The target is a CheY-like response regulator from Methanocella arvoryzae.

Target sequence: MSDGDDKKPFVAIVDDEPDLQKLYRLAISSRGYPISYIASDGTDALEKQSKANHKPDIVIIDHRMPTKNGVETTKEILATTPATRIIFVSADEAVEKEAIEAGATKFLKKPISLKDLLRNIDEEAKKVSA

Starting binder, a 73-residue minibinder: PESFYEALERLKEYFSEMGIPFESVEEFRRFLEDAREDAEENGDGSEEDLEELFREFARLAEENGGESAIWRR

Predicted complex (target, then binder):
């Protein structure tokens, strides 16, 4: 019965910018969160989601990505793992309504500091064990 | 030349342009220190890419002033 332990939730990162992937990985790991996977686009994310040994409790998704955008990816992740909490990040606030309708639990408009990103991850993490 | 802080400033500005600002160079430096310390203590969940990033930042700091003797391992 490992679900009630004091383990930190697993986090996944979906963003097509390699330098941002590295920065997010560094920030999230340094906060003590284990990383489930890092994906470069929505198609990559769905493949890794299905194969992950520890599926993520929290997924950070950028909207603008090649092949499959963040809204499409959000819908498909939640179709198979509905308990997943999605933090949607975009410079385009016009997509917020669509992201929330797709099931995202938070929408964060860029620019956003790593401090604020981590605070939002902490808030979502508190809700994971419900 | 003391370009250690200049290198950190440029990295800070680079990420700010990508939408991830830091409040100060001190905040960025502390973030790097915390991340390195975490990687050394736990090691679980860390990937080779994360260690390579730590090494890149450590090399950059070493080249720019040697202030980062703690990064040299």
């Amino acid at each position: 019965m490992s679900d009630g332990d004091d383990k930190k939730p697993f986090v996944a990162i979906v963003d097509d910018e390699p330098d941002l992937q590295k920065l997010y990985r560094l920030a999230i790991s340094s906060r003590g969160y284990p990383i489930s996977y890092i994906a470069s686009d929505g198609t990559d994310a769905l493949e890794k989601q299905s194969k992950a040994n520890h599926k993520p409790d929290i997924v950070i998704i950028d909207h603008r990505m090649p092949t499959k955008n963040g809204v499409e990816t959000t819908k498909e992740i939640l179709a198979t793992t509905p308990a997943t909490r999605i933090i949607f990040v975009s410079a385009d606030e016009a997509v917020e309504k669509e992201a929330i309708e797709a099931g995202a639990t938070k929408f964060l408009k860029k620019p956003i500091s790593l401090k604020d990103l981590l605070r939002n991850i902490d808030e979502e993490a508190k809700k994971v064990s419900a | 030349p003391e370009s250690f802080y200049e290198a950190l400033e440029r990295l800070k500005e680079y990420f700010s342009e990508m939408g991830i600002p830091f409040e100060s160079v001190e905040e960025f430096r502390r973030f790097l220190e915390d991340a390195r310390e975490d990687a050394e203590e736990n090691g679980d969940g860390s990937e080779e890419d994360l260690e390579e990033l730590f090494r890149e930042f450590a090399r950059l700091a070493e080249e720019n002033g040697g202030e980062s003797a703690i990064w040299r391992r």

The site comprises a target helix running from Asp19 to Ser30, the neighbouring Glu17, and the stretch from Lys110 to Leu114. Every structure and outcome here is a computed prediction, with nothing measured in a laboratory. Each step is compared with the reference, the best design up to that point.

## Step 1: Position 56

Would Glu56Arg be predicted to mature affinity? No, it is predicted to erode it. The binder's Glu56, in helix 3, has no steady target contact, and the variant yields no reliable pose. The contacts leave the loss unexplained, and the starting design remains the reference.

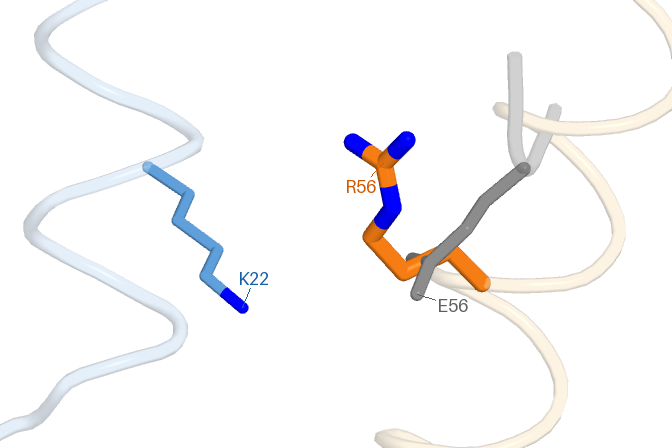
Glu56Arg near the target's Lys22, with the old side chain gray, the new one orange and target residues blue. Here and below, any dashes link polar atoms that lie close in one sampled model; the text counts only contacts that most of the models share.

## Step 2: Positions 46 and 51

If Ser46Ala and Glu51Arg were made, would predicted binding suffer? No, it would improve. Neither helix 3 position held the target before; now Ala46 grazes its Arg25 and Leu26, while Arg51 stays free. Elsewhere, the binder gains hydrogen bonds from Met18 to the target's Lys110 and from Asp38 to Ser30. Its Asp49 meets Lys22, and its Leu53 leaves Leu26. A subtle reseating may explain the gain, though neither substitution can be credited alone. Both enter the reference.

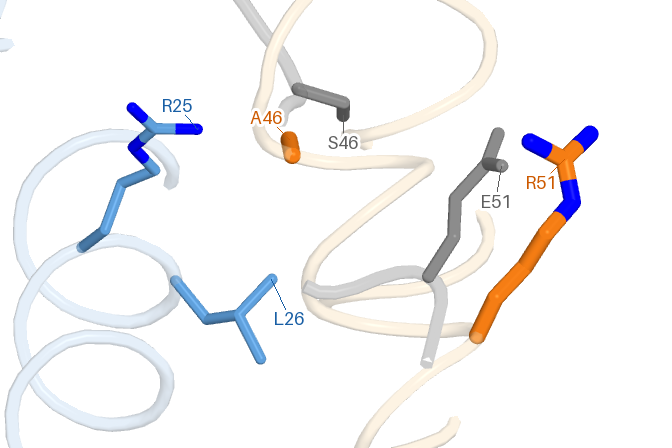
Ser46Ala and Glu51Arg with the target's Arg25 and Leu26, designs superimposed.

## Step 3: Positions 21, 31 and 46

Do Pro21Glu, Phe31Arg and Ala46Tyr make a better binder in the prediction? No, a far worse one, with no dependable pose. In the reference, Pro21 touches the target's Pro111, Ala46 brushes Arg25 and Leu26, and Phe31 in helix 2 nestles among Leu23, Leu26, Ala27 and Leu114. Putting a charge into that hydrophobic patch is a plausible cause, but it is not isolated. All three are dropped.

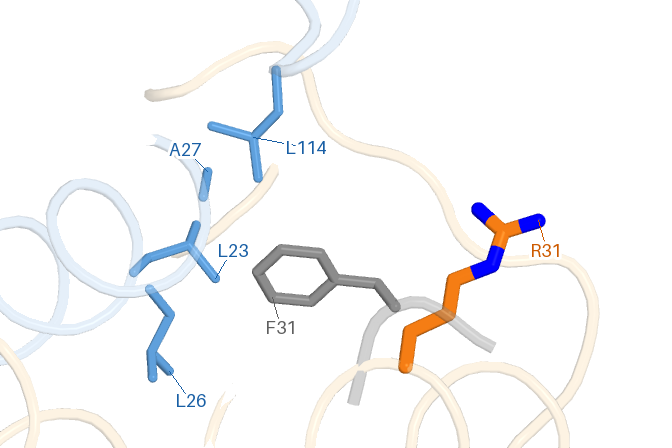
Phe31Arg among the target's Leu23, Leu26, Ala27 and Leu114, designs superimposed.

## Step 4: Position 57

Does predicted binding get worse or better with Phe57Met? Better, most likely. Phe57 in helix 3 touched the target's Leu26 in the starting design but has no steady contact in the reference, and neither does methionine. Flexible methionine might suit the binder's own packing, but the contacts offer no explanation. Met57 is kept.

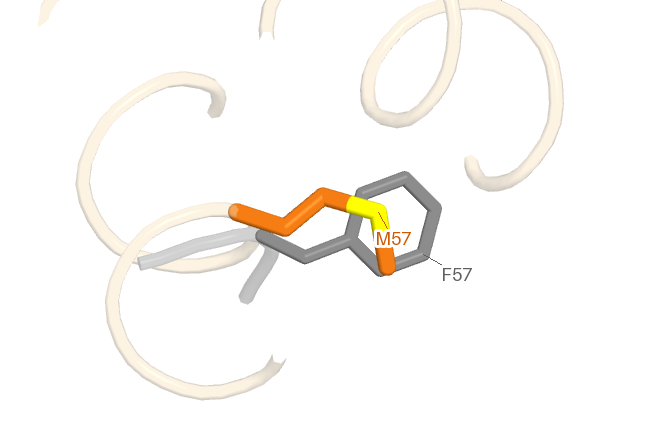
Phe57Met, with no target residue close enough to draw.

## Step 5: Position 49

Would Asp49Trp count as affinity-maturing in the model? No, predicted affinity erodes sharply, and no credible pose remains. Asp49 in helix 3 rests against the target's Lys22 and forms a salt bridge with Arg25. Tryptophan removes the complementary charge and adds a bulky ring, and either could be costly. Asp49 stays.

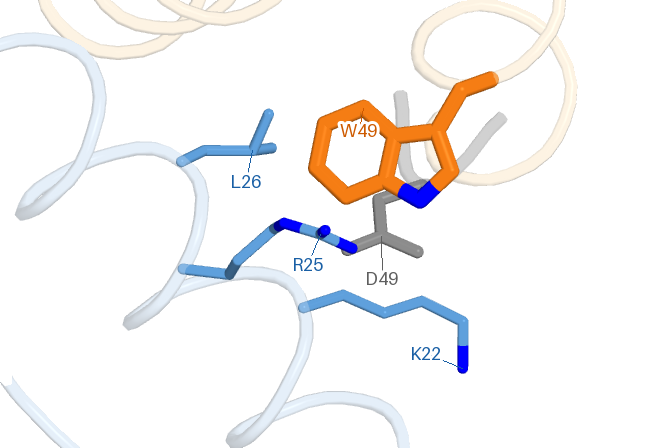
Asp49Trp beside the target's Lys22, Arg25 and Leu26, designs superimposed.

## Step 6: Position 21

If Pro21Ile were made, would modelled binding suffer? No, it would hold about steady. Pro21, in the loop after helix 1, leans on the target's Pro111. Isoleucine instead touches Ile112 and Ser113 and forms backbone hydrogen bonds with Ile112 and Leu114, while the binder's Asp49 picks up Leu26. Unlike proline, isoleucine has a backbone NH to donate, but lost loop rigidity may offset that benefit. The reference is unchanged.

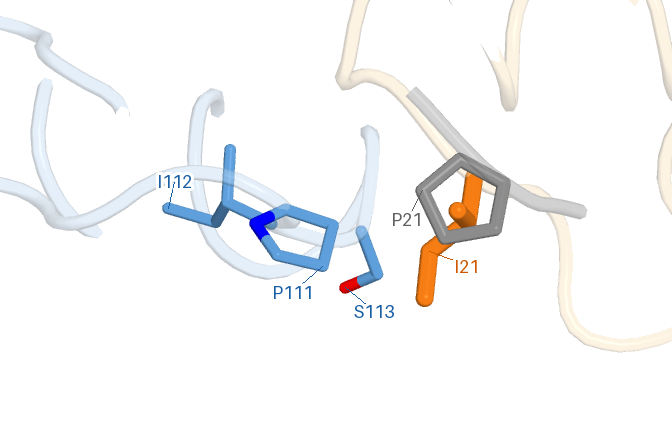
Pro21Ile beside the target's Pro111, Ile112 and Ser113.

## Step 7: Positions 14 and 20

Do Tyr14Gln and Ile20Phe improve the binder's predicted grip? No, they weaken it greatly, leaving the pose uncertain. Tyr14 in helix 1 lies against the target's Asp19 and hydrogen-bonds to it, while the loop residue Ile20 fits against Leu23, Tyr24 and Leu114. Glutamine may not reach as tyrosine does, and phenylalanine may crowd its niche; their effects cannot be separated. Neither is kept.

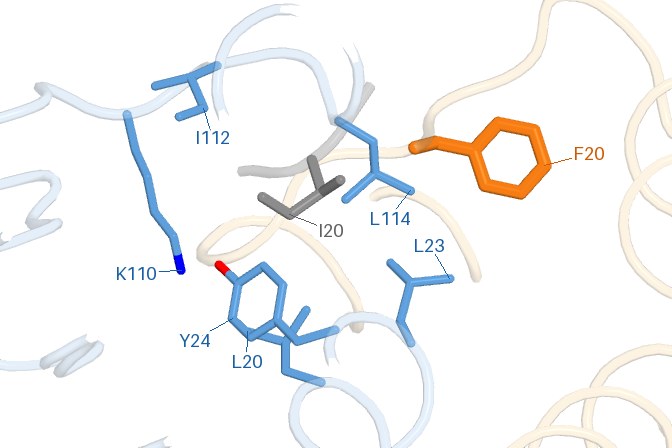
Ile20Phe near the target's Leu20, Leu23, Tyr24 and Leu114, designs superimposed.

## Step 8: Positions 19 and 22

Is binding expected to get worse or better with Gly19Ala and Phe22Val? Much worse, most likely, and no trustworthy pose emerges. In the binder's loop, Gly19 makes a backbone hydrogen bond with the target's Ile112, and Phe22 covers Leu114. Alanine may resist a backbone shape that glycine allows, or valine may be too short to cover the leucine. Both are discarded.

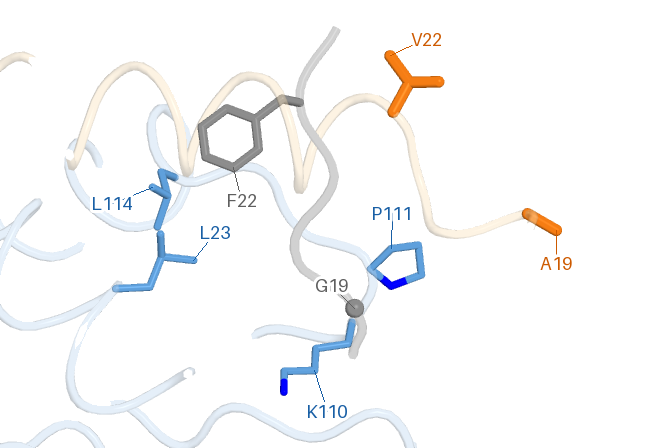
Gly19Ala and Phe22Val near the target's Leu23, Lys110, Pro111 and Leu114, designs superimposed.

## Step 9: Positions 18, 27 and 34

Would Met18Leu, Glu27Asp and Asp34Ala mature the computed affinity? No, they erode it severely, with no reliable pose. Met18 in helix 1 contacts the target's Glu17 and Leu20 and has a backbone hydrogen bond to Lys110. In helix 2, Glu27 makes no steady contact and Asp34 only skims Ser30. These contacts do not reveal why such modest substitutions cost so much. The reference stands.

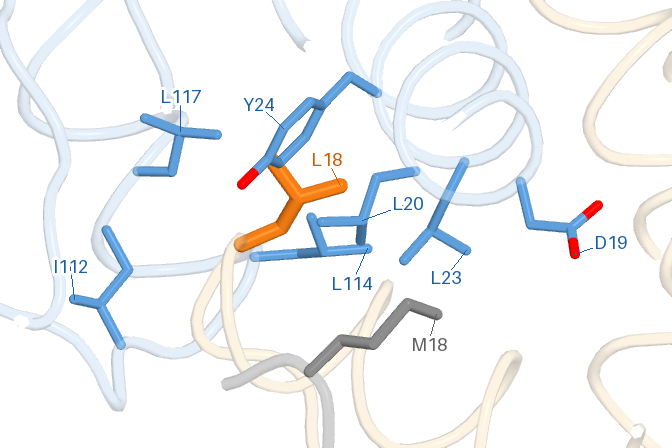
Met18Leu near the target's Asp19, Leu20, Leu23 and Ile112, designs superimposed.

## Step 10: Position 14

If Tyr14Val were made, would predicted binding suffer? Yes, badly, and the complex can no longer be modelled with confidence. Valine offers neither the ring that lies against the target's Asp19 nor a hydroxyl to bond with it. Together with step 7, this suggests the position needs tyrosine's reach and hydrogen bonding. Tyr14 stays.

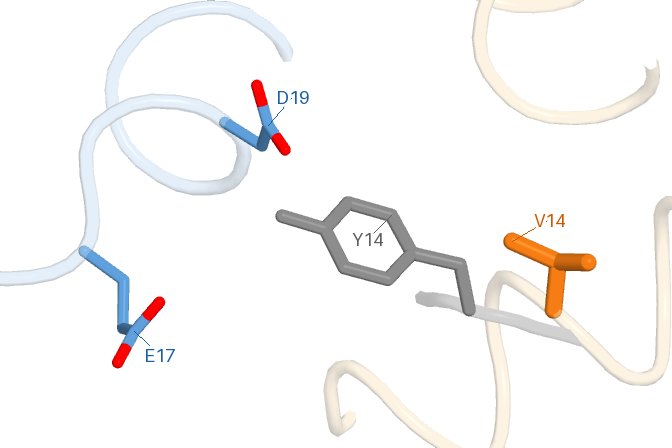
Tyr14Val beside the target's Glu17 and Asp19.

## Step 11: Positions 50, 53 and 56

Do Leu50Phe, Leu53Val and Glu56Asp make a better binder by prediction? No, a worse one. Along helix 3, Phe50 keeps leucine's contact with the target's Leu26, and Val53 adds Leu26 to the existing Lys22 contact. Glu56 sat near the like-charged Asp19, whereas Asp56 forms a salt bridge with Lys22. The binder's Asp49 shifts its packing from Lys22 to Arg25. The new contacts do not explain the loss, though valine and aspartate both tend to destabilize helices. None is adopted.

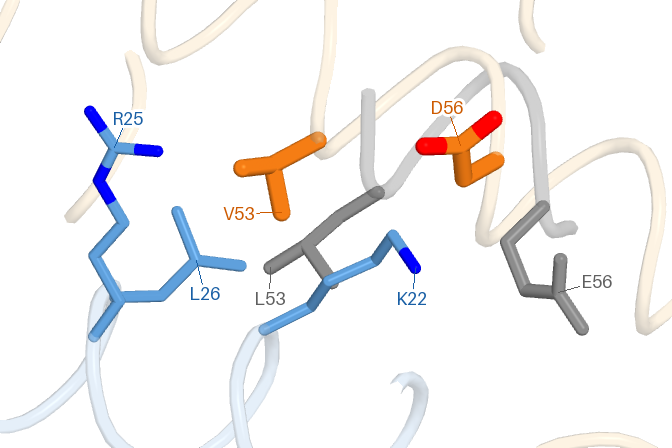
Leu53Val and Glu56Asp with the target's Lys22, Arg25 and Leu26, designs superimposed.

## Step 12: Position 49

Does modelled binding get worse or better with Asp49Glu? Worse, most likely. Glutamate preserves the salt bridge to the target's Arg25 and the contact with Lys22, and it also presses against Arg25 and Leu26. Charge alone therefore seems insufficient: the longer, more flexible side chain may fit less comfortably. Asp49 remains.

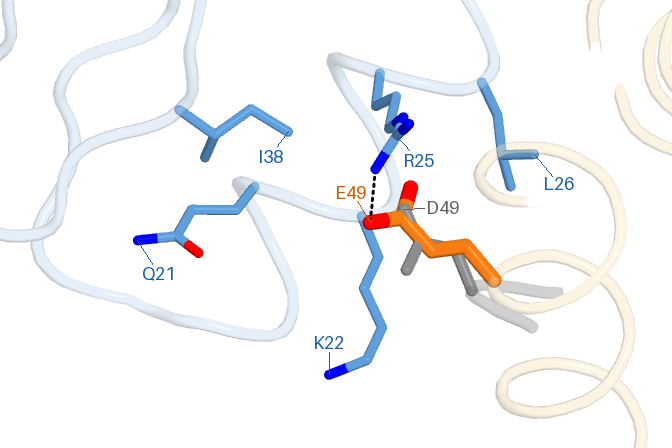
Asp49Glu beside the target's Lys22, Arg25 and Leu26.

## Step 13: Positions 27, 38 and 56

Would Glu27Asp, Asp38Tyr and Glu56Arg be expected to mature affinity? Yes, and by a large margin. Position 27 still has no steady contact. In helix 2, Tyr38 gives up aspartate's hydrogen bond to the target's Ser30 but lies across both Ser29 and Ser30. Arg56 replaces a likely repulsion from the target's Asp19 with a salt bridge. The binder's Asp44 also gains a backbone hydrogen bond to Arg25, and its Asp49 reaches Leu26.

Broader coverage and better charge matching plausibly contribute, but no substitution is isolated. Glu56Arg alone hurt the starting design, so its effect seems to depend on context. All three enter the reference.

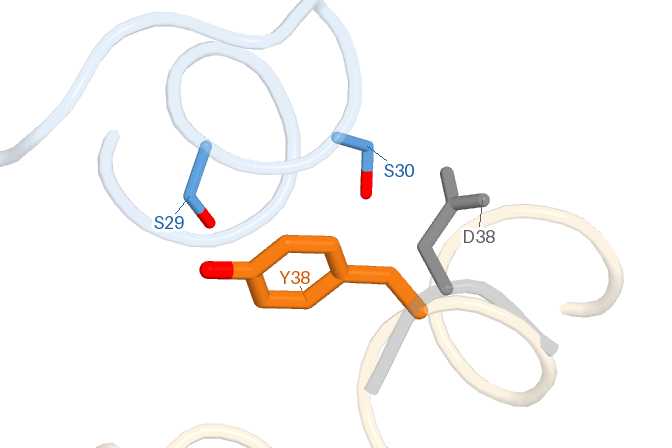
Asp38Tyr beside the target's Ser29 and Ser30.

## Step 14: Positions 3 and 21

If Ser3Glu and Pro21Ile were made, would computed binding suffer? No, it would stay about level. Position 3, near the binder's N-terminus, has no steady contact either way. Where Pro21 touches the target's Pro111 and Ile112, Ile21 touches Ile112 and Ser113 and again bonds to the backbones of Ile112 and Leu114. The binder's Phe22 adds Leu23. As in step 6, extra hydrogen bonds bring no clear gain, and neither substitution is kept.

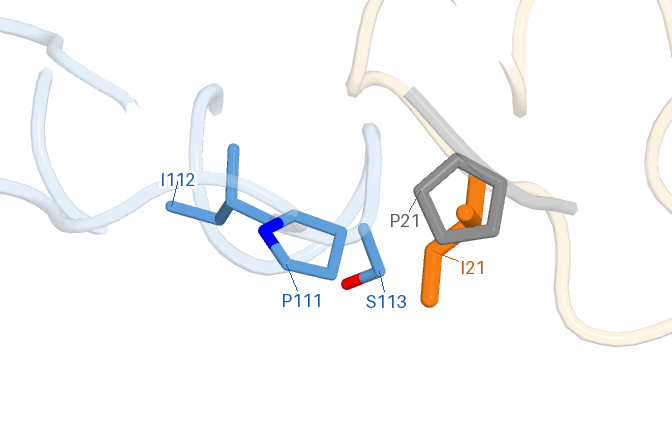
Pro21Ile with the target's Pro111, Ile112 and Ser113.

## Step 15: Position 49

Does Asp49Glu make the present reference a better predicted binder? No, a far worse one, without a convincing pose. Asp49 now sits against the target's Lys22 and Leu26 while pairing with Arg25. That setting may leave little room for an extra methylene, consistent with the losses from both larger residues tried earlier. Asp49 is retained.

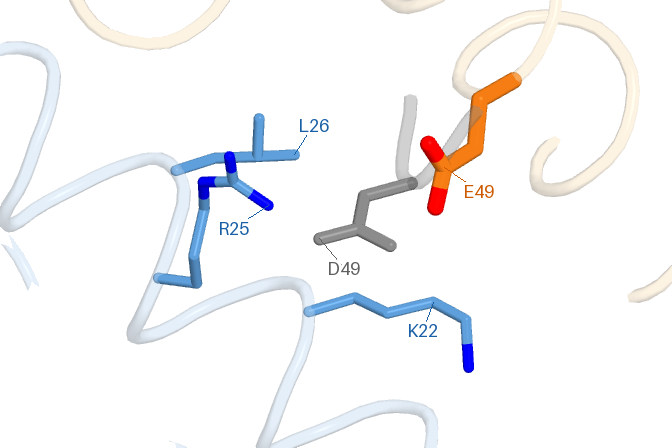
Asp49Glu near the target's Lys22, Arg25 and Leu26, designs superimposed.

## Step 16: Positions 18, 21 and 34

Does predicted binding get worse or better with Met18Leu, Pro21Ile and Asp34Ala? Most likely neither. Leu18 keeps the contacts with the target's Glu17 and Leu20 but loses the backbone bond to Lys110. Ile21 repeats its bonds to Ile112 and Leu114, and Ala34 skims Ser30 as aspartate did. The binder's Ile20 gains Leu20, and its Phe22 gains Leu23. Two substitutions from step 9 are thus tolerated in this setting, perhaps because the loop compensates. The reference is unchanged.

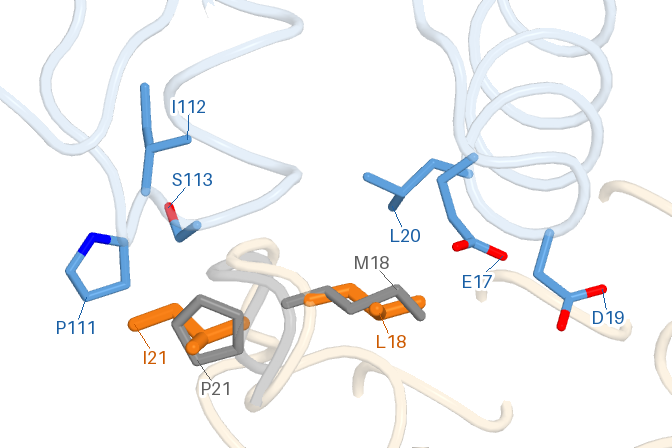
Met18Leu and Pro21Ile near the target's Glu17, Leu20, Pro111, Ile112 and Ser113.

## Step 17: Positions 19 and 20

Would Gly19Glu and Ile20Lys be predicted to mature affinity? No, they erode it heavily, and the pose becomes unreliable. Glutamate may strain the loop where Gly19 bonds to the target's Ile112, while lysine brings a charge to the largely nonpolar niche formed by Leu23, Tyr24 and Leu114. Either could be responsible, and both are dropped.

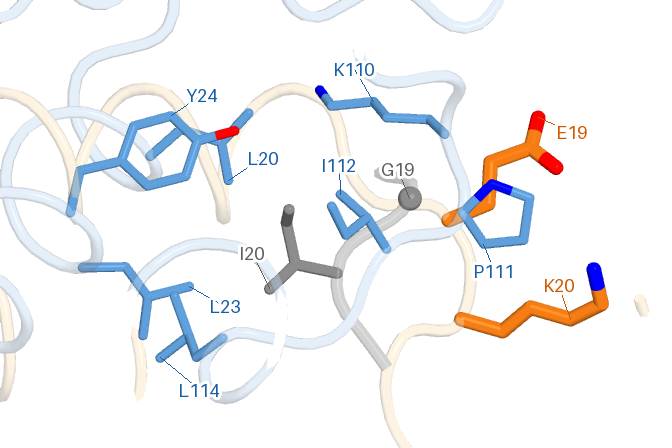
Gly19Glu and Ile20Lys near the target's Leu23, Tyr24, Ile112 and Leu114, designs superimposed.

## What the target wants

The best design comes from step 13 and carries Glu27Asp, Asp38Tyr, Ser46Ala, Glu51Arg, Glu56Arg and Phe57Met. It is predicted to bind far better than the start, with a confidently modelled interface.

Final binder: PESFYEALERLKEYFSEMGIPFESVEDFRRFLEDAREYAEENGDGAEEDLRELFRRMARLAEENGGESAIWRR

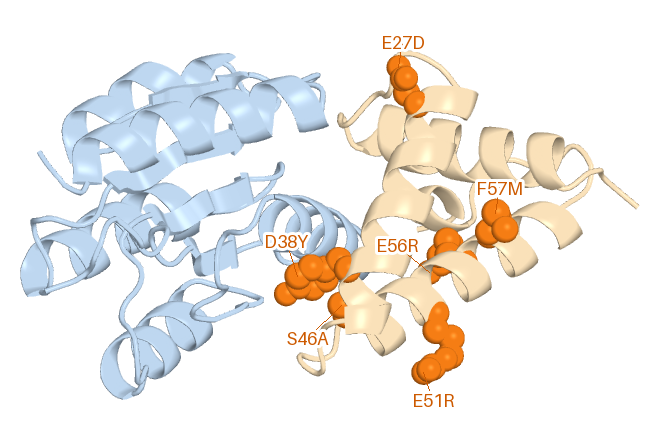
The final complex, with the target pale blue, the binder pale orange and side chains that differ from the start as orange spheres.

The predictions favor hydrophobic cover for the target's Leu20, Leu23, Leu26 and Leu114, supplied by the binder's Phe15, Met18, Ile20, Phe22, Phe31, Ala35 and Leu50. They also favor a glycine at binder position 19, whose backbone pairs with the target's Ile112, while position 21 accepts proline or isoleucine. Variants that replace Gly19, resize Ile20 or Phe22, or put charges at 20 or 31 all fare badly, although each carries several substitutions.

Around that core, the clearest predicted preferences are the binder's Tyr14 against the target's Asp19 and its short, acidic Asp49 against Arg25. Tyr38 over the target's Ser29 and Ser30 and Arg56 opposite Asp19 are favored as part of a combination. The predictions argue against shrinking position 14, enlarging position 49, or assuming that more contacts mean tighter binding.